The target was the antitoxin HicB, with the sequence: MKTVEVIVEHAGKNLSAYIEDAPVITVGNDMREIEDNMREAIELYLEDNSNPCEVLSGEFELKFKIDAATFINYYSNIFTKAALSRITGINERQLWHYAAGVHKPRRQQLEKIQKGIQALSKELSAINLL

The starting design was a 70-residue minibinder: PRLLLEVDDPEVQAAIDDLQARLDGKDSVTEIFAVFAEFWREYPHLGDVVAAAYEQIKQEWREARRARRQ

Here is the predicted structure of the unmutated complex.
């Protein structure tokens, strides 16, 4: 089963998503809406096209990808730069540069962000409140 | 497709009118997606407007699909 990559971007407090190799776009308020809306947008595209792009032919899974600037800016109502610095090990100044789009993180820095987020998610999932 | 969006801000309303003008004469899903992709890039500060317009058009497509199944 092949993987179709969906690129997620921010605009203000909303998200948009598109597929690089197909003319499909959607918008939504959060990642859950983005996933639901992208699946519907693909259905509409396939229904309207007898010769769809190769990337959307056959069976596939969606993989949602978000760049560092979009992630940092969209989740800024949850994570301060200081909090992200603690989670990822990336200093605050560098996180500010990523958020502004001045620098794009290289693969190693993206992995730090990814691992920090995943470690936090795993830790939170194990917590039971009293 | 005809947008049902009205706002008090003249600059925002002008952008909605621009979006409507780009949508006029478009009748395929692919053409309409291209209009939204272009508009989104030109007006990144109007994400709420784009989202509302896109949802309205999707709702019309859902209803059309539902009618075909009956």
């Amino acid at each position: 089963m092949k993987t179709v990559e969906v690129i997620v971007e921010h605009a203000g407090k909303n998200l948009s998503a598109y597929i690089e190799d197909a003319p499909v776009i959607t918008v939504g308020n959060d990642m859950r809406e983005i996933e639901d809306n992208m699946r519907e947008a693909i259905e509409l595209y396939l229904e309207d096209n007898s010769n769809p792009c190769e990337v959307l032919s056959g069976e596939f899974e969606l993989k949602f990808k978000i760049d560092a600037a979009t992630f940092i800016n969209y989740y800024s109502n949850i994570f301060t730069k200081a909090a992200l610095s603690r989670i990822t090990g990336i200093n605050e100044r560098q996180l500010w540069h990523y958020a502004a789009g001045v620098h794009k993180p290289r693969r190693q820095q993206l992995e730090k962000i990814q691992k920090g987020i995943q470690a936090l998610s795993k830790e939170l999932s194990a917590i039971n409140l009293l | 497709p005809r947008l049902l969006l009205e706002v008090d801000d003249p600059e925002v309303q002008a952008a909605i009118d621009d979006l409507q003008a780009r949508l006029d004469g478009k009748d395929s899903v692919t053409e309409i997606f291209a209009v939204f992709a272009e508009f989104w890039r030109e007006y990144p500060h109007l994400g709420d407007v784009v989202a509302a317009a896109y949802e309205q058009i999707k709702q019309e497509w859902r209803e059309a699909r539902r009618a075909r199944r009956q």

All structures and binding outcomes described here came from computation, and none from experiment.

The first candidate, R68Y, ranked about level with the starting design. On helix 3 of the binder, R68 had formed a salt bridge with target E47, whereas the tyrosine found no lasting partner. The bridge appeared dispensable, perhaps because binder R65 also paired with that glutamate. The starting sequence remained the working design.

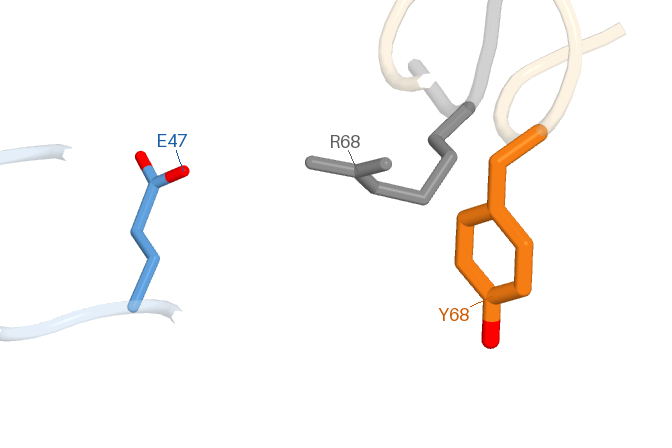
R68Y beside target E47, with the old side chain in gray, the new one in orange and the target in blue. In every panel, a dashed line is a polar contact in that particular model; the description keeps to bonds found in a majority of the models.

Y54L, also on helix 3, was predicted to leave binding much the same and was not kept. The tyrosine had lain against target strand residues I25, T26 and V27, hydrogen bonding to the I25 backbone and to T26. Leucine retained only the packing on I25 and T26. Binder K58 exchanged its salt bridge with target E40 for a hydrogen bond to T26, which may have compensated.

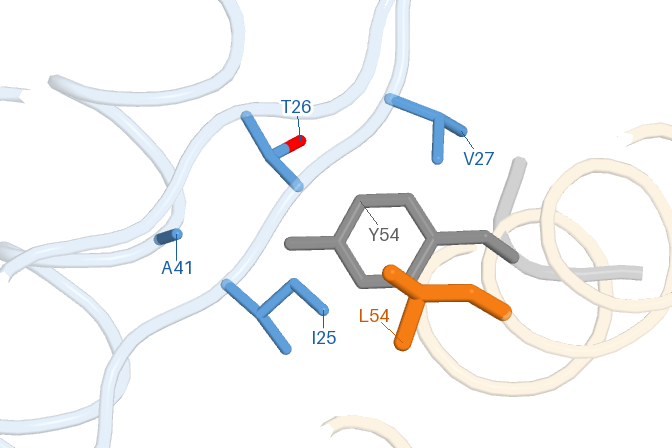
Y54L with target I25, T26, V27 and A41.

F33L was predicted to bind worse and was set aside. From helix 2, the phenylalanine had covered a hydrophobic patch formed by target P23, V24, I25 and A41. The mutant could not be placed reliably on the target, so its contacts were unknown, but a shorter, branched side chain may have filled this patch poorly.

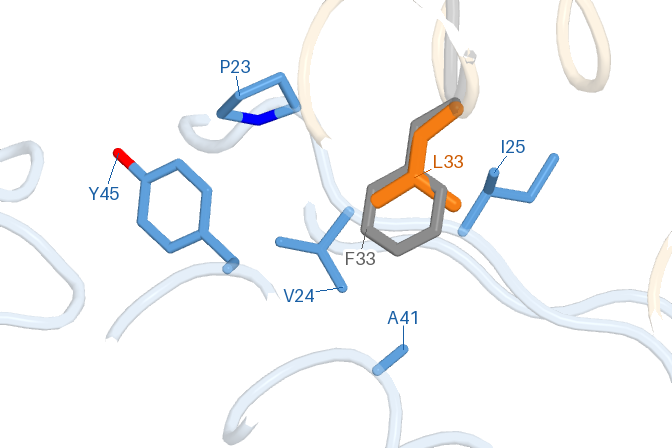
F33L with target P23, V24, I25, A41 and Y45.

The combination V29H+A37V+Y54W ranked lower and was dropped. On helix 2, binder V29 had rested against target L44, Y45 and D48, and binder A37 had only grazed target I25, while binder Y54 had lain along the target strand. No dependable binding arrangement emerged. Each mutation added bulk, and histidine brought polarity to a largely nonpolar contact, but none could be blamed individually.

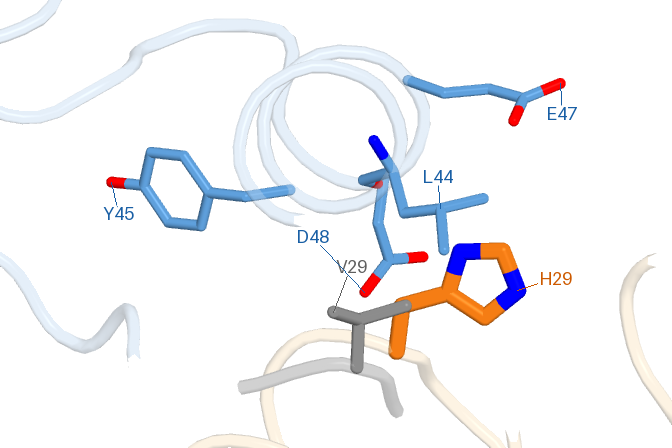
V29H with target L44, Y45, E47 and D48.

E55R was predicted to boost binding. The glutamate on helix 3 had made no persistent contact, whereas arginine formed a salt bridge with target E33, hydrogen bonded to target N14 and N29, and lay against V27. A long, positive side chain plausibly suited this acidic and polar surface better than a negative one. Binder D48, A51 and R65 also gained packing, and the candidate became the working design.

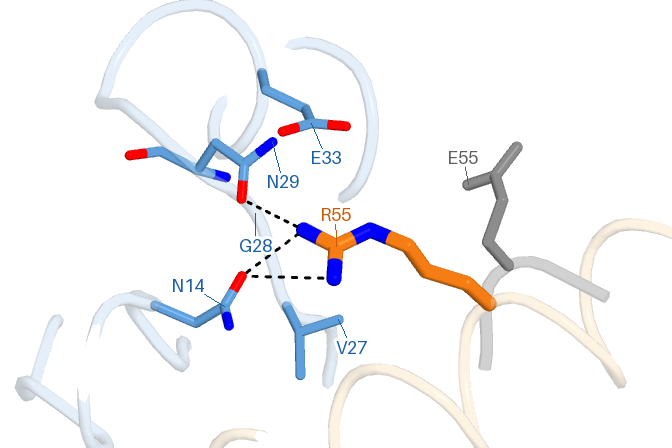
E55R among target N14, V27, G28, N29 and E33.

On this background, F33M was expected neither to help nor to hurt, and it was not adopted. Methionine reached the same target residues as the ring had: P23, V24, I25 and A41. An aromatic group thus seemed unnecessary, and the longer, flexible methionine may have fitted where leucine had not.

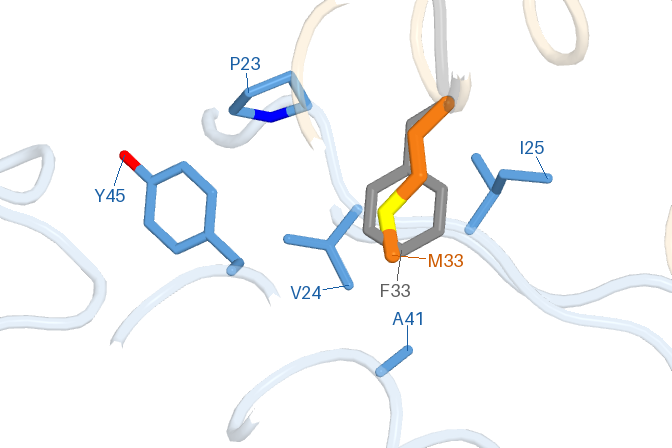
F33M against target P23, V24, I25, A41 and Y45.

V29Y+F36M+D48A was predicted to bind far worse and was rejected. Binder V29 had packed against target L44 and D48, and binder F36, also on helix 2, had lightly touched target I25. On helix 3, the binder's own D48 had contacted target G12 and K13 and hydrogen bonded to K13 and N14. The mutant complex was too uncertain to interpret. Crowding by tyrosine and loss of the aspartate's polar contacts were both plausible causes, but they could not be separated.

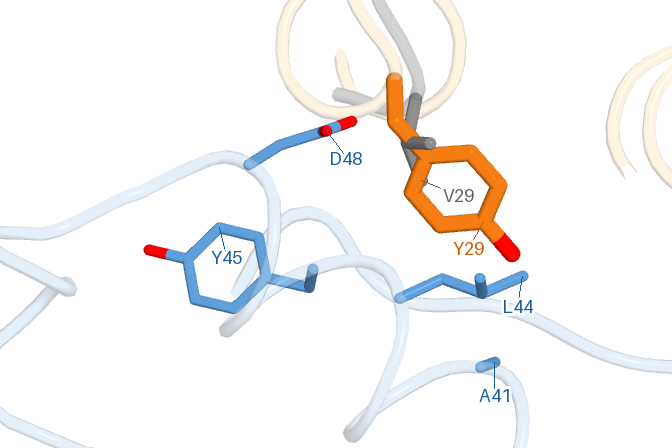
V29Y with target A41, L44, Y45 and D48.

S28K made no appreciable difference to the ranking and was not retained. In this binder loop, serine and lysine alike only brushed target D48. The added positive charge formed no salt bridge, despite the nearby acid.

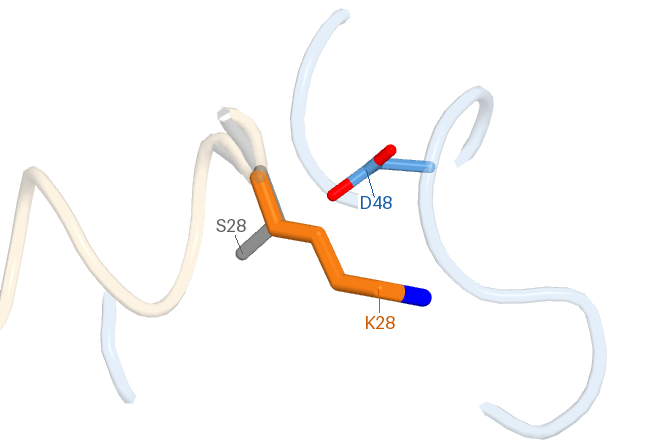
S28K near target D48.

With F33Y, predicted binding was essentially unchanged, and the phenylalanine stayed. Tyrosine preserved the packing against target P23, V24, I25 and A41 and added a hydrogen bond to the A41 backbone. The patch evidently had room for a hydroxyl, although the new bond may only have repaid the cost of removing that group from water.

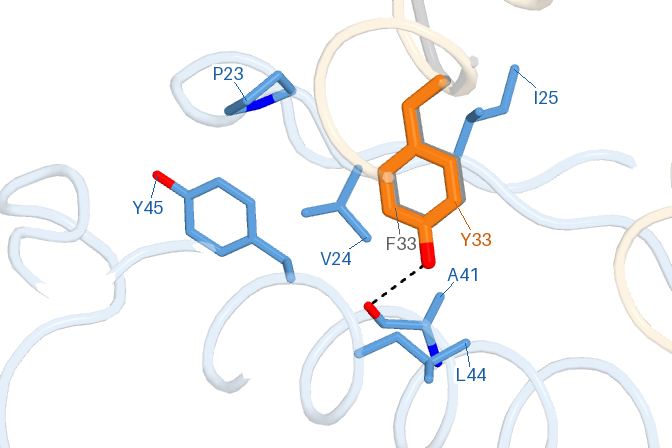
F33Y with target P23, V24, I25, A41, L44 and Y45.

S28N+D48W+A51V was expected to hurt and was not carried forward. Binder N28 gained a hydrogen bond to target D48, and on helix 3, V51 extended the alanine's packing from target N14 and V27 to G28. Tryptophan at binder position 48, however, made only a backbone hydrogen bond to target N14, giving up the contacts with G12 and K13. Binder Y54 and R55 also lost hydrogen bonds, to target I25 and N14 respectively. The larger residues may together have shifted the helix.

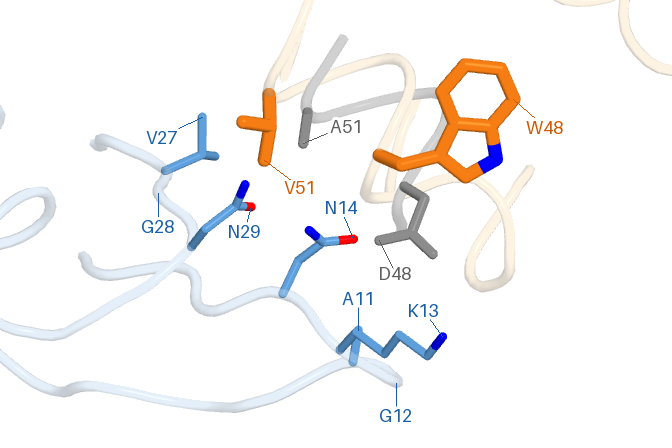
A51V and D48W with target G12, K13, N14, V27 and G28.

F33G+W40R+Y54M was predicted to diminish binding, so the working design stood. Glycine left the target's hydrophobic patch almost uncovered, and M54 kept the tyrosine's strand packing without its hydrogen bonds. On helix 2, W40 had lain against target A11, S16 and V27; arginine instead formed a salt bridge with target E9, bonded to the H10 backbone and touched I25, while keeping a hydrogen bond to S16. The losses probably outweighed these polar gains, although no single cause was isolated.

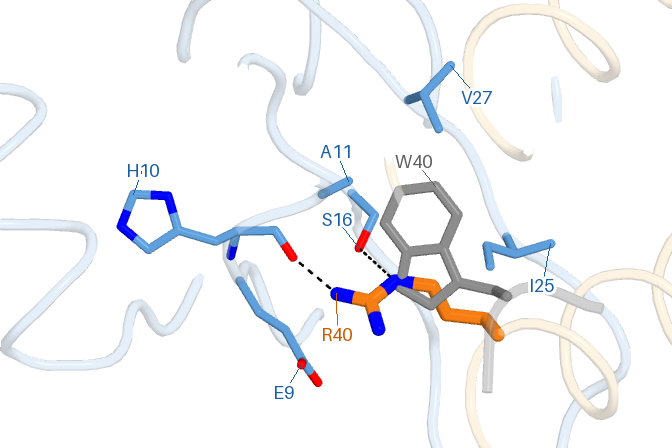
W40R with target E9, H10, A11, S16, I25 and V27.

P1M ranked alongside the working design and was left out. Neither residue at the binder's N terminus made steady contact with the target, consistent with the neutral result.

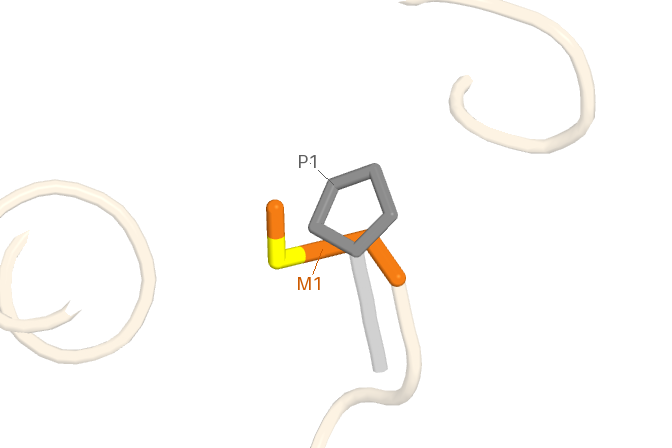
P1M, with no target residue near enough to be drawn.

W40H had little predicted effect and was not taken up. Histidine kept the tryptophan's contact with target A11 but lost the packing on S16 and V27 and the hydrogen bond to S16. The full bulk of the indole ring therefore seemed to contribute little.

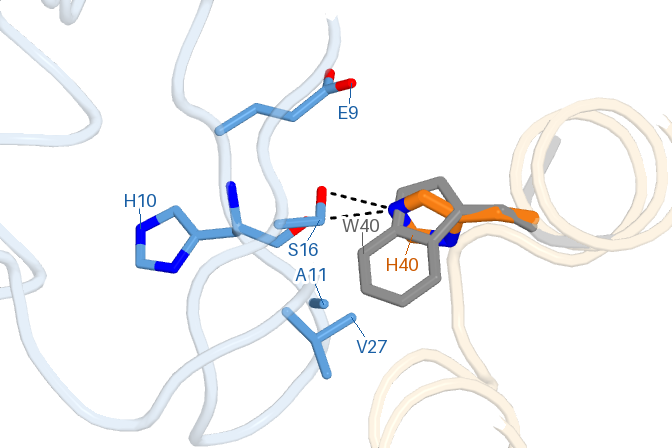
W40H beside target E9, H10, A11, S16 and V27.

R55N ranked about the same, and arginine was retained. The shorter asparagine scarcely reached target V27 and lost the bonds to target N14, N29 and E33. The contacts did not explain this tolerance. It suggested that E55R might have helped as much by removing a negative charge near target E33 as by adding interactions.

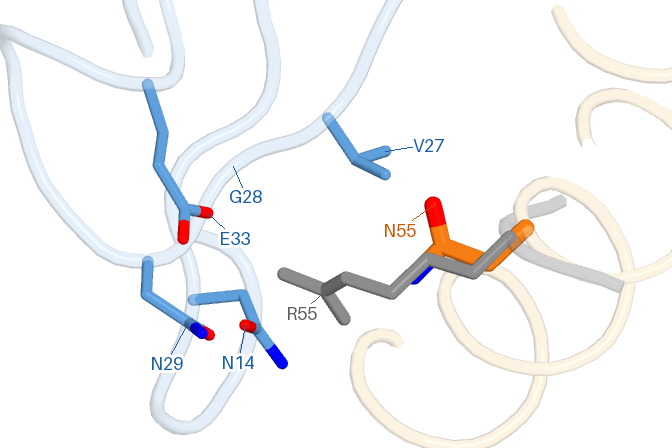
R55N among target N14, V27, G28, N29 and E33.

The conservative mutation K58R was predicted to bind better and joined E55R in the working design. On helix 3, lysine had hydrogen bonded to N37 and leaned on E40 in a target helix. Arginine turned to the target strand, bonding to T26 and the V27 backbone, a span that its broad guanidinium group may have favored. Binder T30 also gained contacts with target Y45 and D48, while binder Y54 lost its bond to target T26 and binder R55 its bridge to target E33.

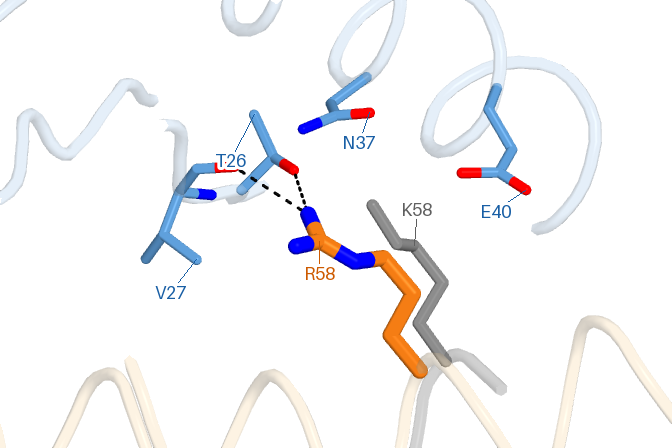
K58R with target T26, V27, N37 and E40.

A51E ranked lower and was discarded. The alanine had sat against target N14; glutamate kept that contact, added a hydrogen bond to it and reached target V27. Nearby, however, binder D48 lost its packing on target G12 and K13 and a hydrogen bond to N14. A larger, charged residue in this close space may have cost more than its own contacts returned.

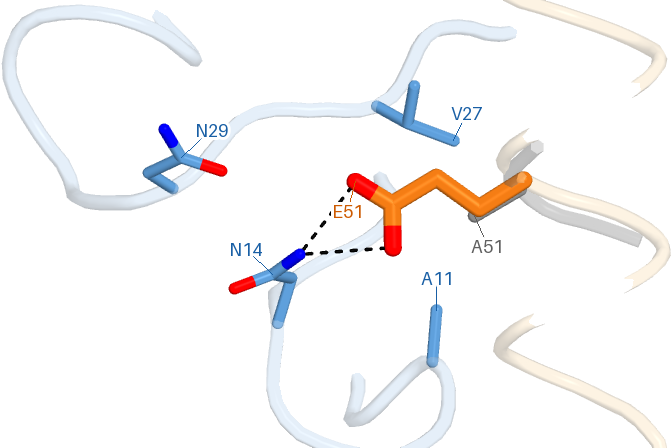
A51E with target A11, N14, V27 and N29.

F33M+W40R+V50F was expected to help, and all three mutations entered the working design. On helix 3, V50 had made no steady contact, but phenylalanine reached target A11, I25 and V27, much of the surface that binder W40 had covered. R40 stayed against target A11 and I25 while adding a salt bridge to E9 and a hydrogen bond to the H10 backbone. M33 kept target V24 and I25, exchanging P23 and A41 for Y45. The new ring may have supplied nonpolar cover while arginine engaged the polar edge. F33M had earlier been neutral alone, but the other two were never tested singly, so the gain belonged to the set.

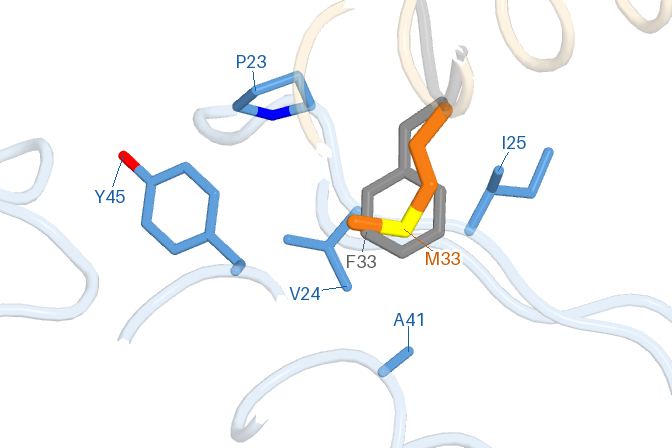
F33M beside target P23, V24, I25, A41 and Y45.

R58Q was predicted to bind about equally well and was not kept. Glutamine lost the hydrogen bonds to target T26 and V27 and only skimmed T26, N37 and E40. Binder R55 regained its bridge to target E33 and binder F50 reached target S16, possibly offsetting the loss. The arginine's bonds thus appeared dispensable on this background.

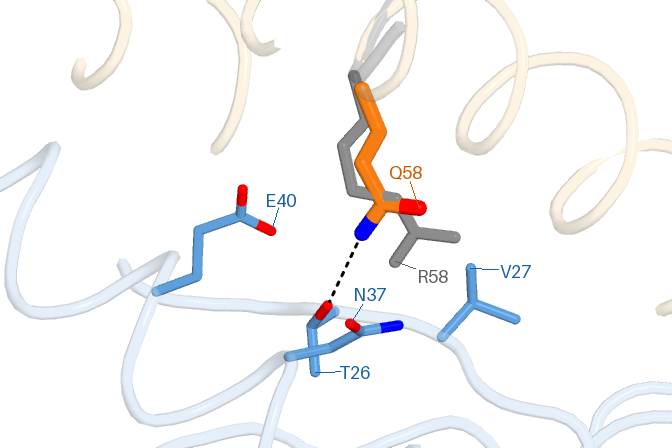
R58Q near target T26, V27, N37 and E40.

A34V left the ranking about where it was and was not adopted. Both side chains on helix 2 made only glancing contact with target P23, and the neighboring binder M33 traded target Y45 for A41 without evident benefit.

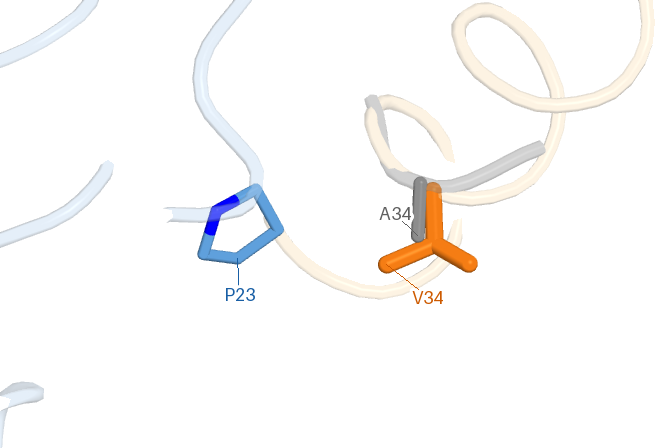
A34V near target P23.

The best design overall therefore carried F33M+W40R+V50F+E55R+K58R. It ranked far higher than the starting design, and its interface was predicted with confidence. Its sequence was: PRLLLEVDDPEVQAAIDDLQARLDGKDSVTEIMAVFAEFRREYPHLGDVFAAAYRQIRQEWREARRARRQ

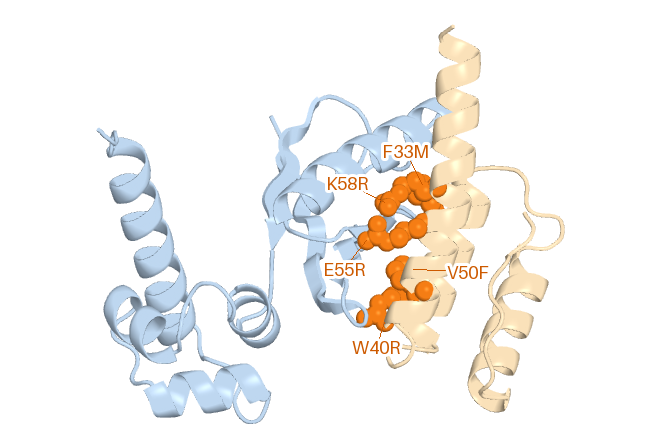
The whole final complex, with the target in pale blue, the binder in pale orange and the side chains that differ from the start as orange spheres.

Taken together, the predictions favored a binder that covered the target's nonpolar surface around I25 and V27 with helices 2 and 3. Binder position 33 called for a long or aromatic side chain, with phenylalanine, methionine and tyrosine ranking alike. Position 54 accepted tyrosine or leucine against the target strand, and phenylalanine at 50 was favored in the company of M33 and R40. Binder V29 and W61 covered target L44, while binder T30 hydrogen bonded to target D48 and N49, although none of these three was varied alone.

Around this core, the predictions favored arginine at binder positions 40, 55 and 58, facing target E9, N14 and N29, and T26 and V27, respectively. Neutral amides at 55 or 58 ranked about as well on the backgrounds tested, so those arginine contacts did not appear essential. Binder R62, R65 and R68 met the target's acidic E40, E43 and E47, with R68 replaceable. The predictions disfavored leucine at binder position 33 and glutamate at 51 or 55. Combinations that enlarged binder V29, replaced binder D48 or removed the side chain at 33 also ranked lower, which argued more tentatively for a compact residue at 29, an aspartate beside the target's G12 and K13 loop, and a well-covered hydrophobic patch.